The nanobody covers a helical patch and the neighbouring strand of an HMA domain-containing protein from unclassified Sulfurovum, a surface that mixes hydrophobic side chains with glutamates and histidines.

Target: MIQKTVNKTAQGVDIHFTGSVDKTKIFTMVENCSHGKCDCMKEDTKRKIKEMHVEDLGDGEIKIVLTGDIEKQEINEAIQRSKVL

Starting nanobody: QVQLQESGGGLVQAGGSLRLSCKASGIIFSRYFVTWYRQAPGKERELVALIDPRGSGGTVDSVKGRFTISRDNVQNTVYLEMNNLKPEDTAVYYCNAFRFFSRPDYWGQGTQVTVSS

All structures and binding outcomes here are predictions, with no affinity measurement behind them. Numbering is sequential along each chain rather than by an antibody scheme. Target residues are labelled as such, and all others belong to the binder. Each trial edits the template, the best design so far.

## Trial 1

L50I+F98Y+S102D leaves predicted binding about unchanged. In CDR3, Y98 adds a hydrogen bond to target E31 and contact with target H35. Possibly offsetting this, D102 sits near the like-charged target E43, and the pose shifts, costing framework contacts with target F27 and T24.

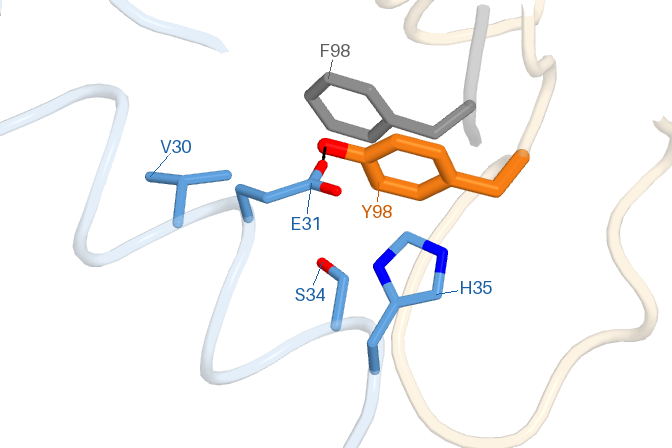
F98Y near target E31, S34 and H35, with the old side chain gray, the new one orange and target residues blue. Here and below, any dashes link polar atoms that lie close in one sampled model; only those that persist from model to model count as bonds in the text.

## Trial 2

With L50I alone, computed binding holds roughly steady. Either side chain at this CDR2 position rests against target F27. The pose again shifts and sheds the same framework contacts, so L50I suffices for those losses. The starting design remains the template.

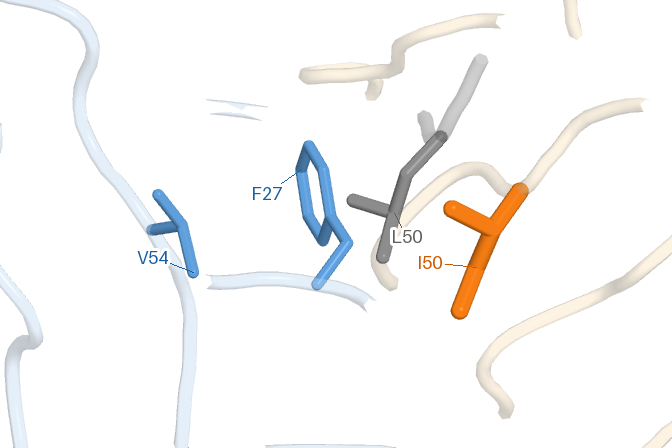
L50I beside target F27 and V54.

## Trial 3

L50I+S56G+F98Y is expected to enhance affinity and becomes the template. S56 gives up its hydrogen bond to the target V54 backbone, and the G57 backbone bonds there instead. D52 gains a hydrogen bond to target H53, while Y98 reaches target H35. Glycine's flexibility may let CDR2 settle against the strand, though its effect is not isolated.

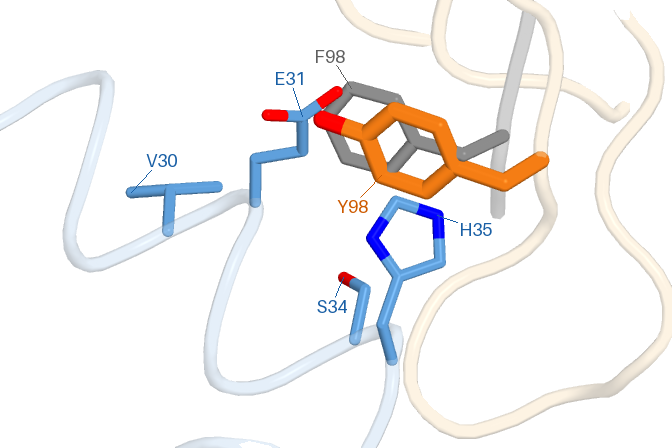
F98Y with target V30, E31, S34 and H35.

## Trial 4

I50R+R54K+G57D sharply reduces predicted binding, and no reliable pose emerges. Charges plausibly fit poorly where I50 meets target F27 and G57 pairs with the target backbone.

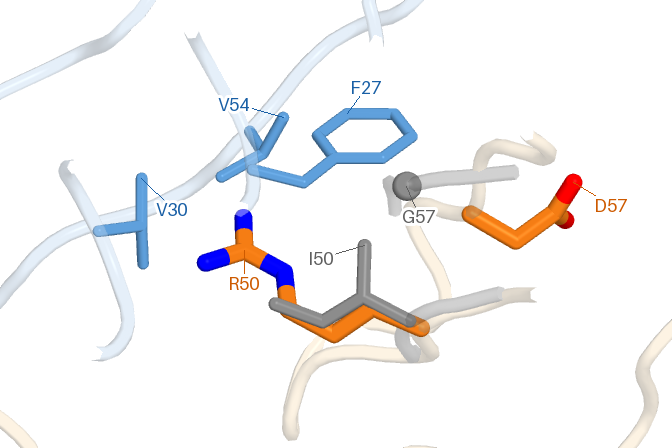
I50R and G57D overlaid on the earlier pose, near target F27, V30 and V54.

## Trial 5

With F100L, computed binding goes up greatly, and the edit joins the template. This CDR3 residue keeps target S34 and M52 but trades target I49 for E51. Meanwhile F33 switches from target V30 to S34, and I50 reaches target E31. The smaller, still hydrophobic leucine may let the surrounding interface seat better.

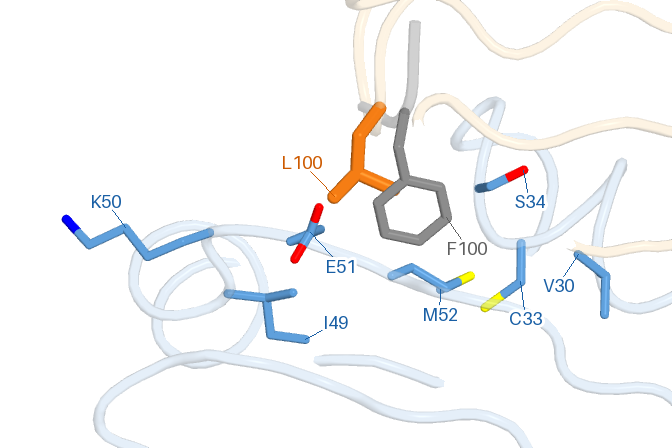
F100L among target S34, I49, E51 and M52.

## Trial 6

D52R+G57I+F101K is expected to reduce affinity severely. The binder cannot be placed with confidence. All three positions hydrogen-bond to the target backbone in the template, and F101 also provides broad hydrophobic contact, so any of the edits could be responsible.

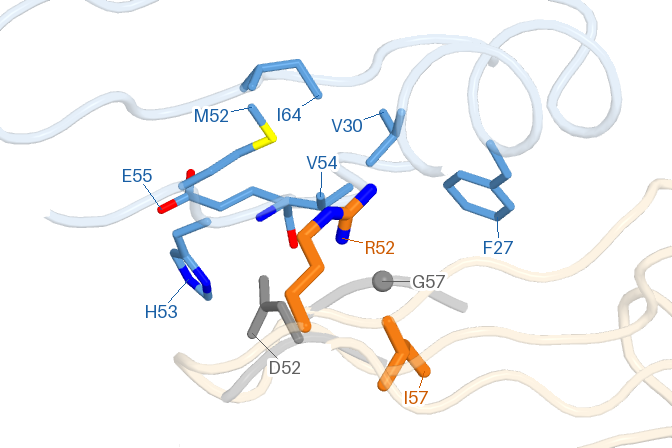
D52R and G57I overlaid on the earlier pose, near target H53 and V54.

## Trial 7

Computed binding goes down steeply with G58L+F101L+D105Y. L58 finds target F27, V54, D56 and I62, but neighbouring G57 loses its backbone bond. L101 no longer reaches target I49, and Y105 lacks the aspartate's hydrogen bond to target H35. The added packing apparently cannot repay these losses.

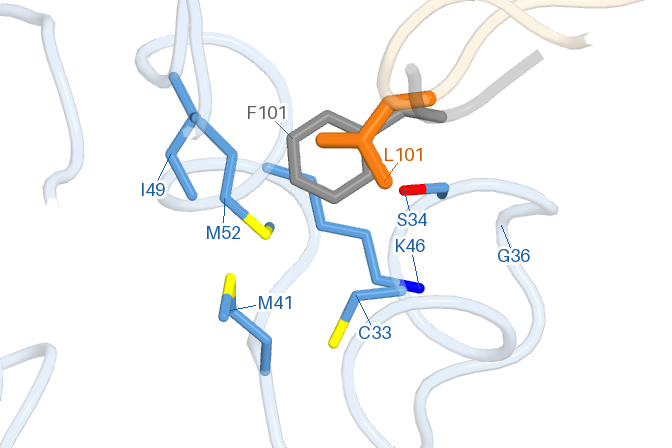
F101L near target C33, S34, K46 and I49.

## Trial 8

After F33W+I50T+G58L, predicted binding is essentially unchanged, and the template stays. In CDR1, the larger W33 adds target V30 and V54, while L58 lies against target F27. These gains may balance the loss of the G57 backbone bond and of packing against target E31 by residues 50 and 98.

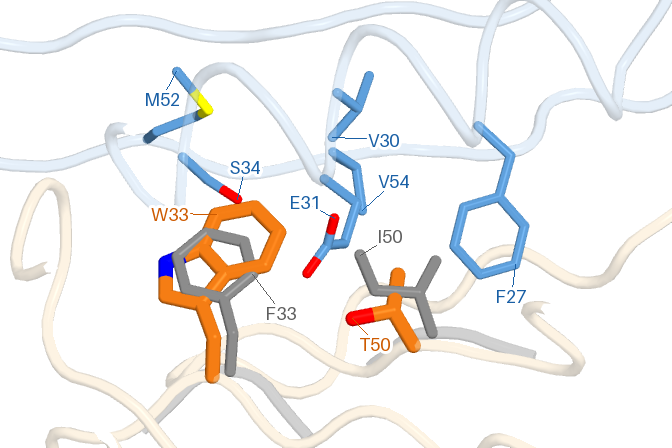
F33W and I50T with target F27, V30, S34 and M52.

## Trial 9

R54Y+G58L+D105Y greatly reduces predicted binding. In CDR2, tyrosine replaces the salt bridge to target E51 with a hydrogen bond, giving up charge pairing. As in trial 7, the bonds from G57 and D105 also disappear, so the cost may be shared.

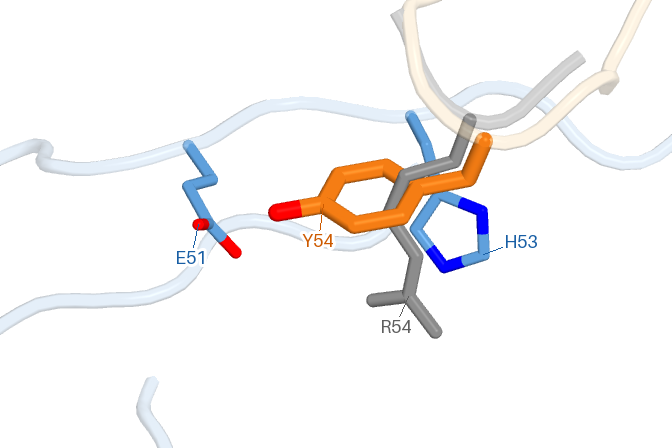
R54Y beside target E51 and H53.

## Trial 10

T35R+F101D+S102T sends computed binding far down, leaving no dependable pose. T35 and S102 only graze the target in the template. Likely problems are a carboxylate in the hydrophobic site of F101, or crowding by the long R35.

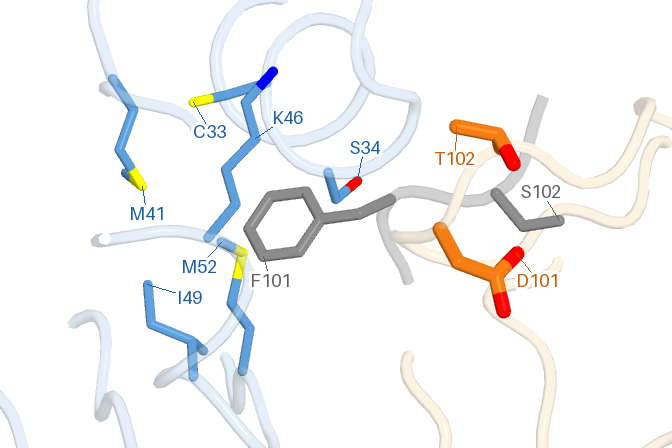
F101D and S102T overlaid on the earlier pose, near target C33, K46 and I49.

## Trial 11

For G58K+Y98W+F101L, predicted binding is much reduced. The pose is too uncertain for contacts to explain why, although the edits remove a glycine beside target F27 and resize both CDR3 aromatics around target S34.

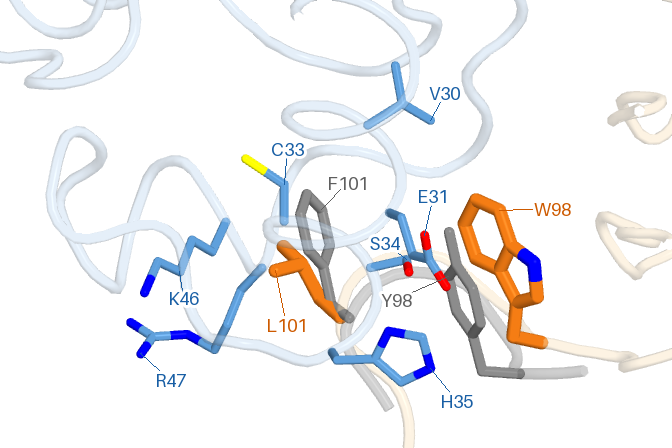
F101L and Y98W with target E31, S34, H35 and K46.

## Trial 12

G58H is expected to reduce affinity substantially. Histidine hydrogen-bonds to target T24 and touches target K23 and F27. However, R54 loses its salt bridge, F33 leaves target S34, and I50 leaves target E31. The new contacts seem to draw the binder away from more valuable ones.

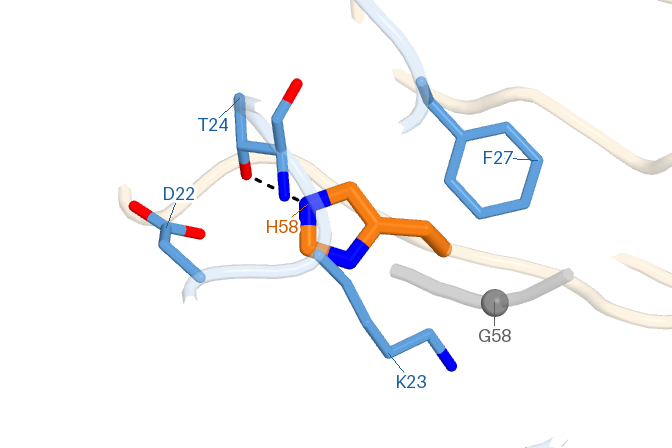
G58H near target K23, T24 and F27.

## Trial 13

With D52E+R54E+Y98W, computed binding goes down sharply. E54 faces target E51, turning attraction into likely repulsion. The longer E52 loses the hydrogen bond to target H53, and the G57 backbone bond goes too. W98 gains a hydrogen bond to target E31, evidently not enough to compensate.

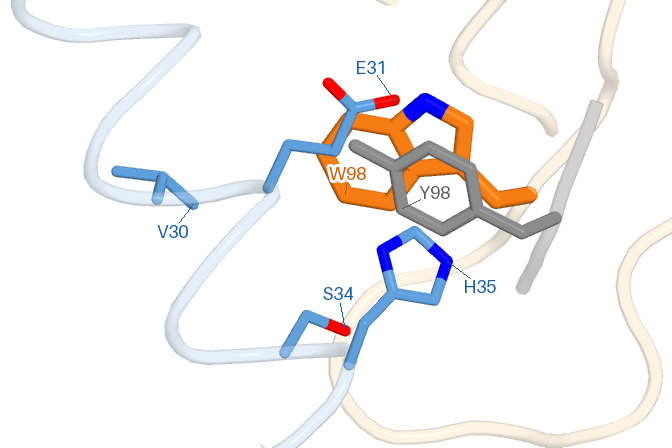
Y98W beside target V30, E31, S34 and H35.

## Trial 14

Predicted binding is reduced by Y98E. Glutamate keeps the same packing partners and adds hydrogen bonds to target H35, but both it and D105 now lie close to target E31. Repulsion among these acids probably outweighs the new bonds.

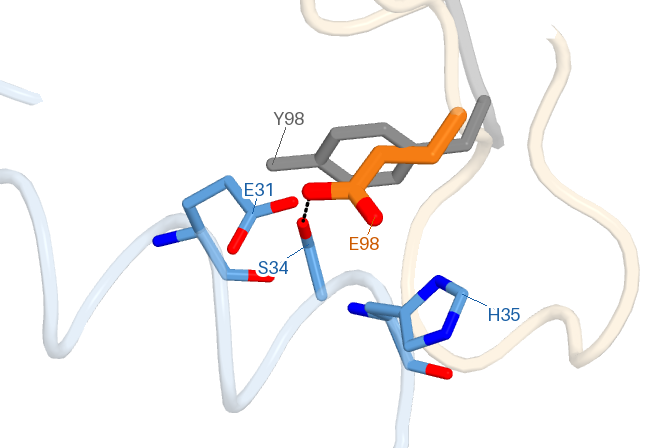
Y98E beside target E31, S34 and H35.

## Trial 15

F29L+Y98F+L100F greatly reduces predicted binding. Residue 29 makes no lasting target contact. F98 loses the hydrogen bond to target S34 and contact with target H35, while F100 returns to target I49. The neighbouring gains of trial 5 vanish, consistent with a preference for leucine at 100.

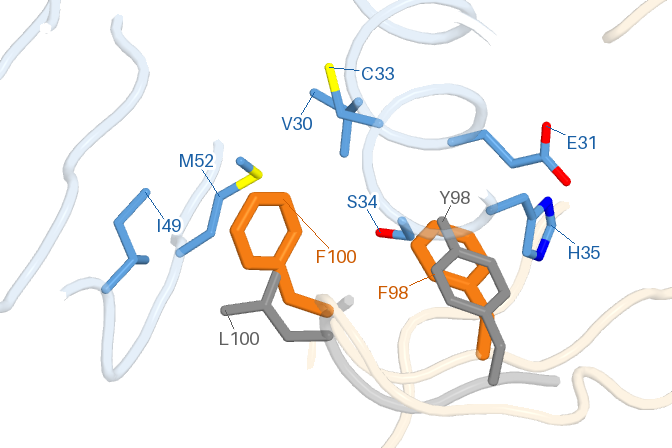
L100F and Y98F with target S34, H35, I49 and M52.

## Trial 16

Predicted binding is improved by F29L+S102D+P104L, and all three edits enter the template. Residues 29 and 104 stay off the interface, and residue 102 still only brushes target S34 and H35. Framework D61 gains hydrogen bonds to target T24. The edited residues' own contacts do not explain the gain, which may be indirect.

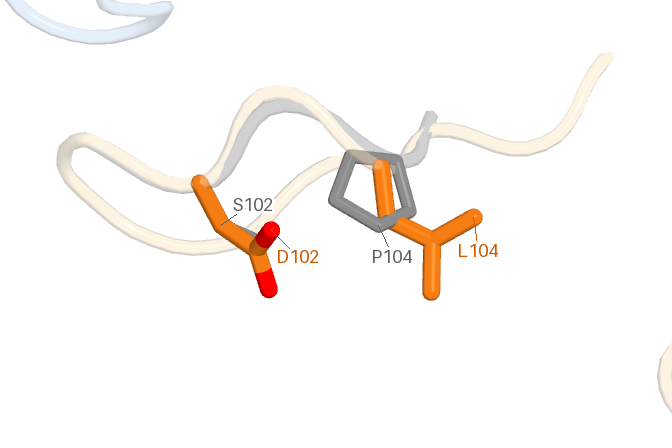
S102D and P104L, with no target residue near enough to draw.

## Trial 17

F33S takes computed binding down steeply. Serine loses the ring's contacts with target S34 and M52, while I50 parts from target E31 and D61 loses backbone bonds with target T24. Hydrophobic bulk here appears to support the wider interface.

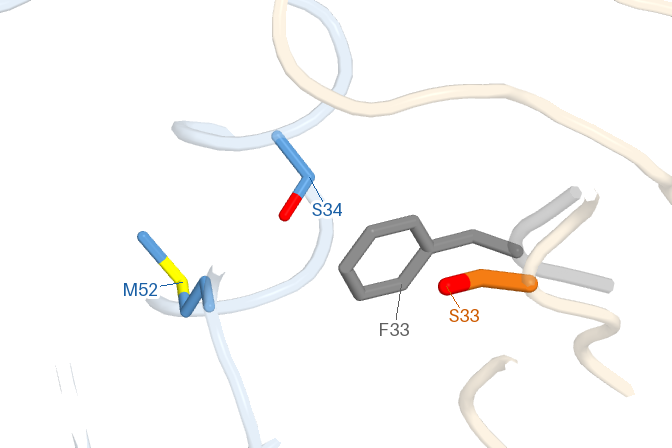
F33S beside target S34 and M52.

## Trial 18

R54N+G56F+F101R is expected to reduce affinity heavily, and yields no trustworthy pose. Possible causes are removing the charge paired with target E51, crowding CDR2, and putting a charge where F101 meets target M41, K46 and I49.

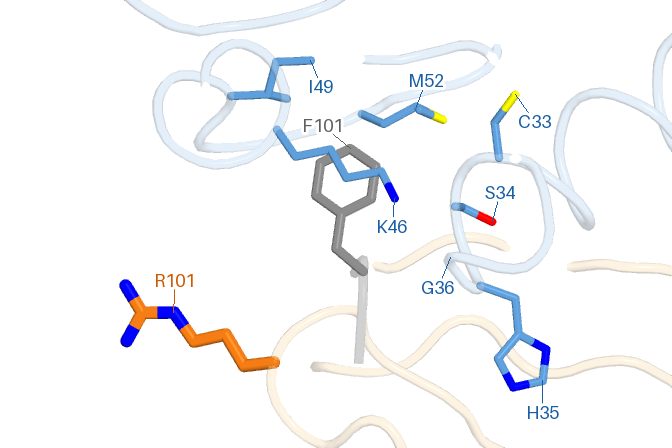
F101R overlaid on the earlier pose, near target C33, K46 and I49.

## Trial 19

With F33I+G56R+D102Y, predicted binding is greatly reduced. No convincing complex forms, so the cause is uncertain. Isoleucine may not fill the space of the F33 ring, and arginine may crowd the loop beside target H53 and V54.

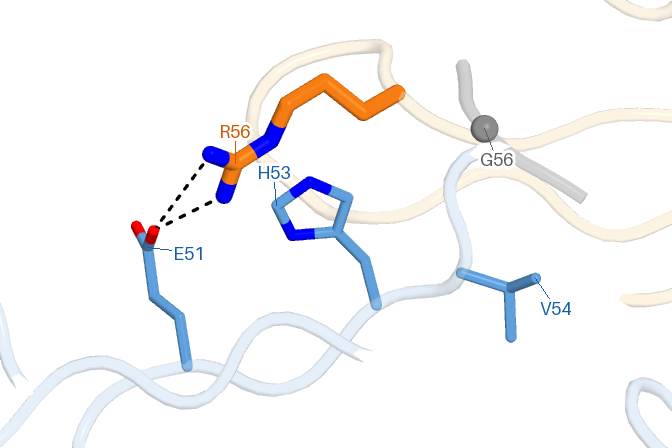
G56R near target E51, H53 and V54.

## Final design

The best design comes from trial 16 and carries F29L+L50I+S56G+F98Y+F100L+S102D+P104L. Its predicted binding is greatly improved over the start, and its interface is modelled with confidence.

Final nanobody: QVQLQESGGGLVQAGGSLRLSCKASGIILSRYFVTWYRQAPGKERELVAIIDPRGGGGTVDSVKGRFTISRDNVQNTVYLEMNNLKPEDTAVYYCNAYRLFDRLDYWGQGTQVTVSS

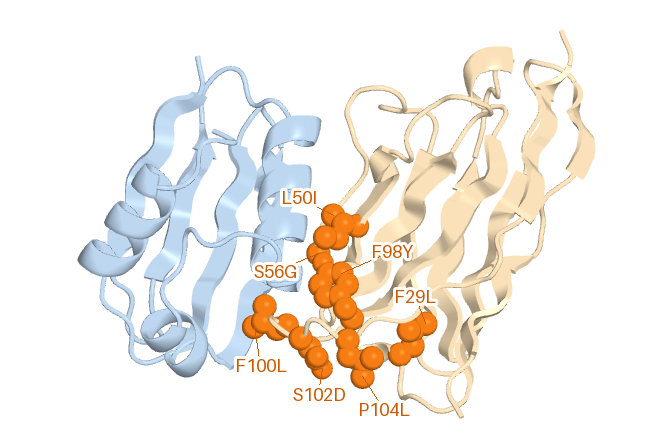
The final complex, with the target pale blue, the binder pale orange and side chains that differ from the start as orange spheres.

## What this target wants

The predictions favor a hydrophobic cluster around target S34 and M52, with an aromatic at binder position 33, leucine rather than phenylalanine at 100, and phenylalanine at 101. Every replacement of F101 fares poorly, though always alongside other edits. Tyrosine at 98 suits target E31, S34 and H35, with D105 also bonding to that histidine. L47 and an aliphatic residue at 50 cover target F27, while framework Y37 and D61 hydrogen-bond to target E31 and T24, respectively.

Along the strand, the favored CDR2 has D52 bonding to target H53 and V54, R54 pairing with target E51, and glycines at 56 to 58. Leucine at 58 is tolerated only in the variant that also carries F33W+I50T.

The predictions argue against acids at 54 or 98, a small polar residue at 33, histidine at 58 and, less certainly, charge at 101. An added contact is often a poor trade when it displaces the existing packing, salt bridge or backbone pairing.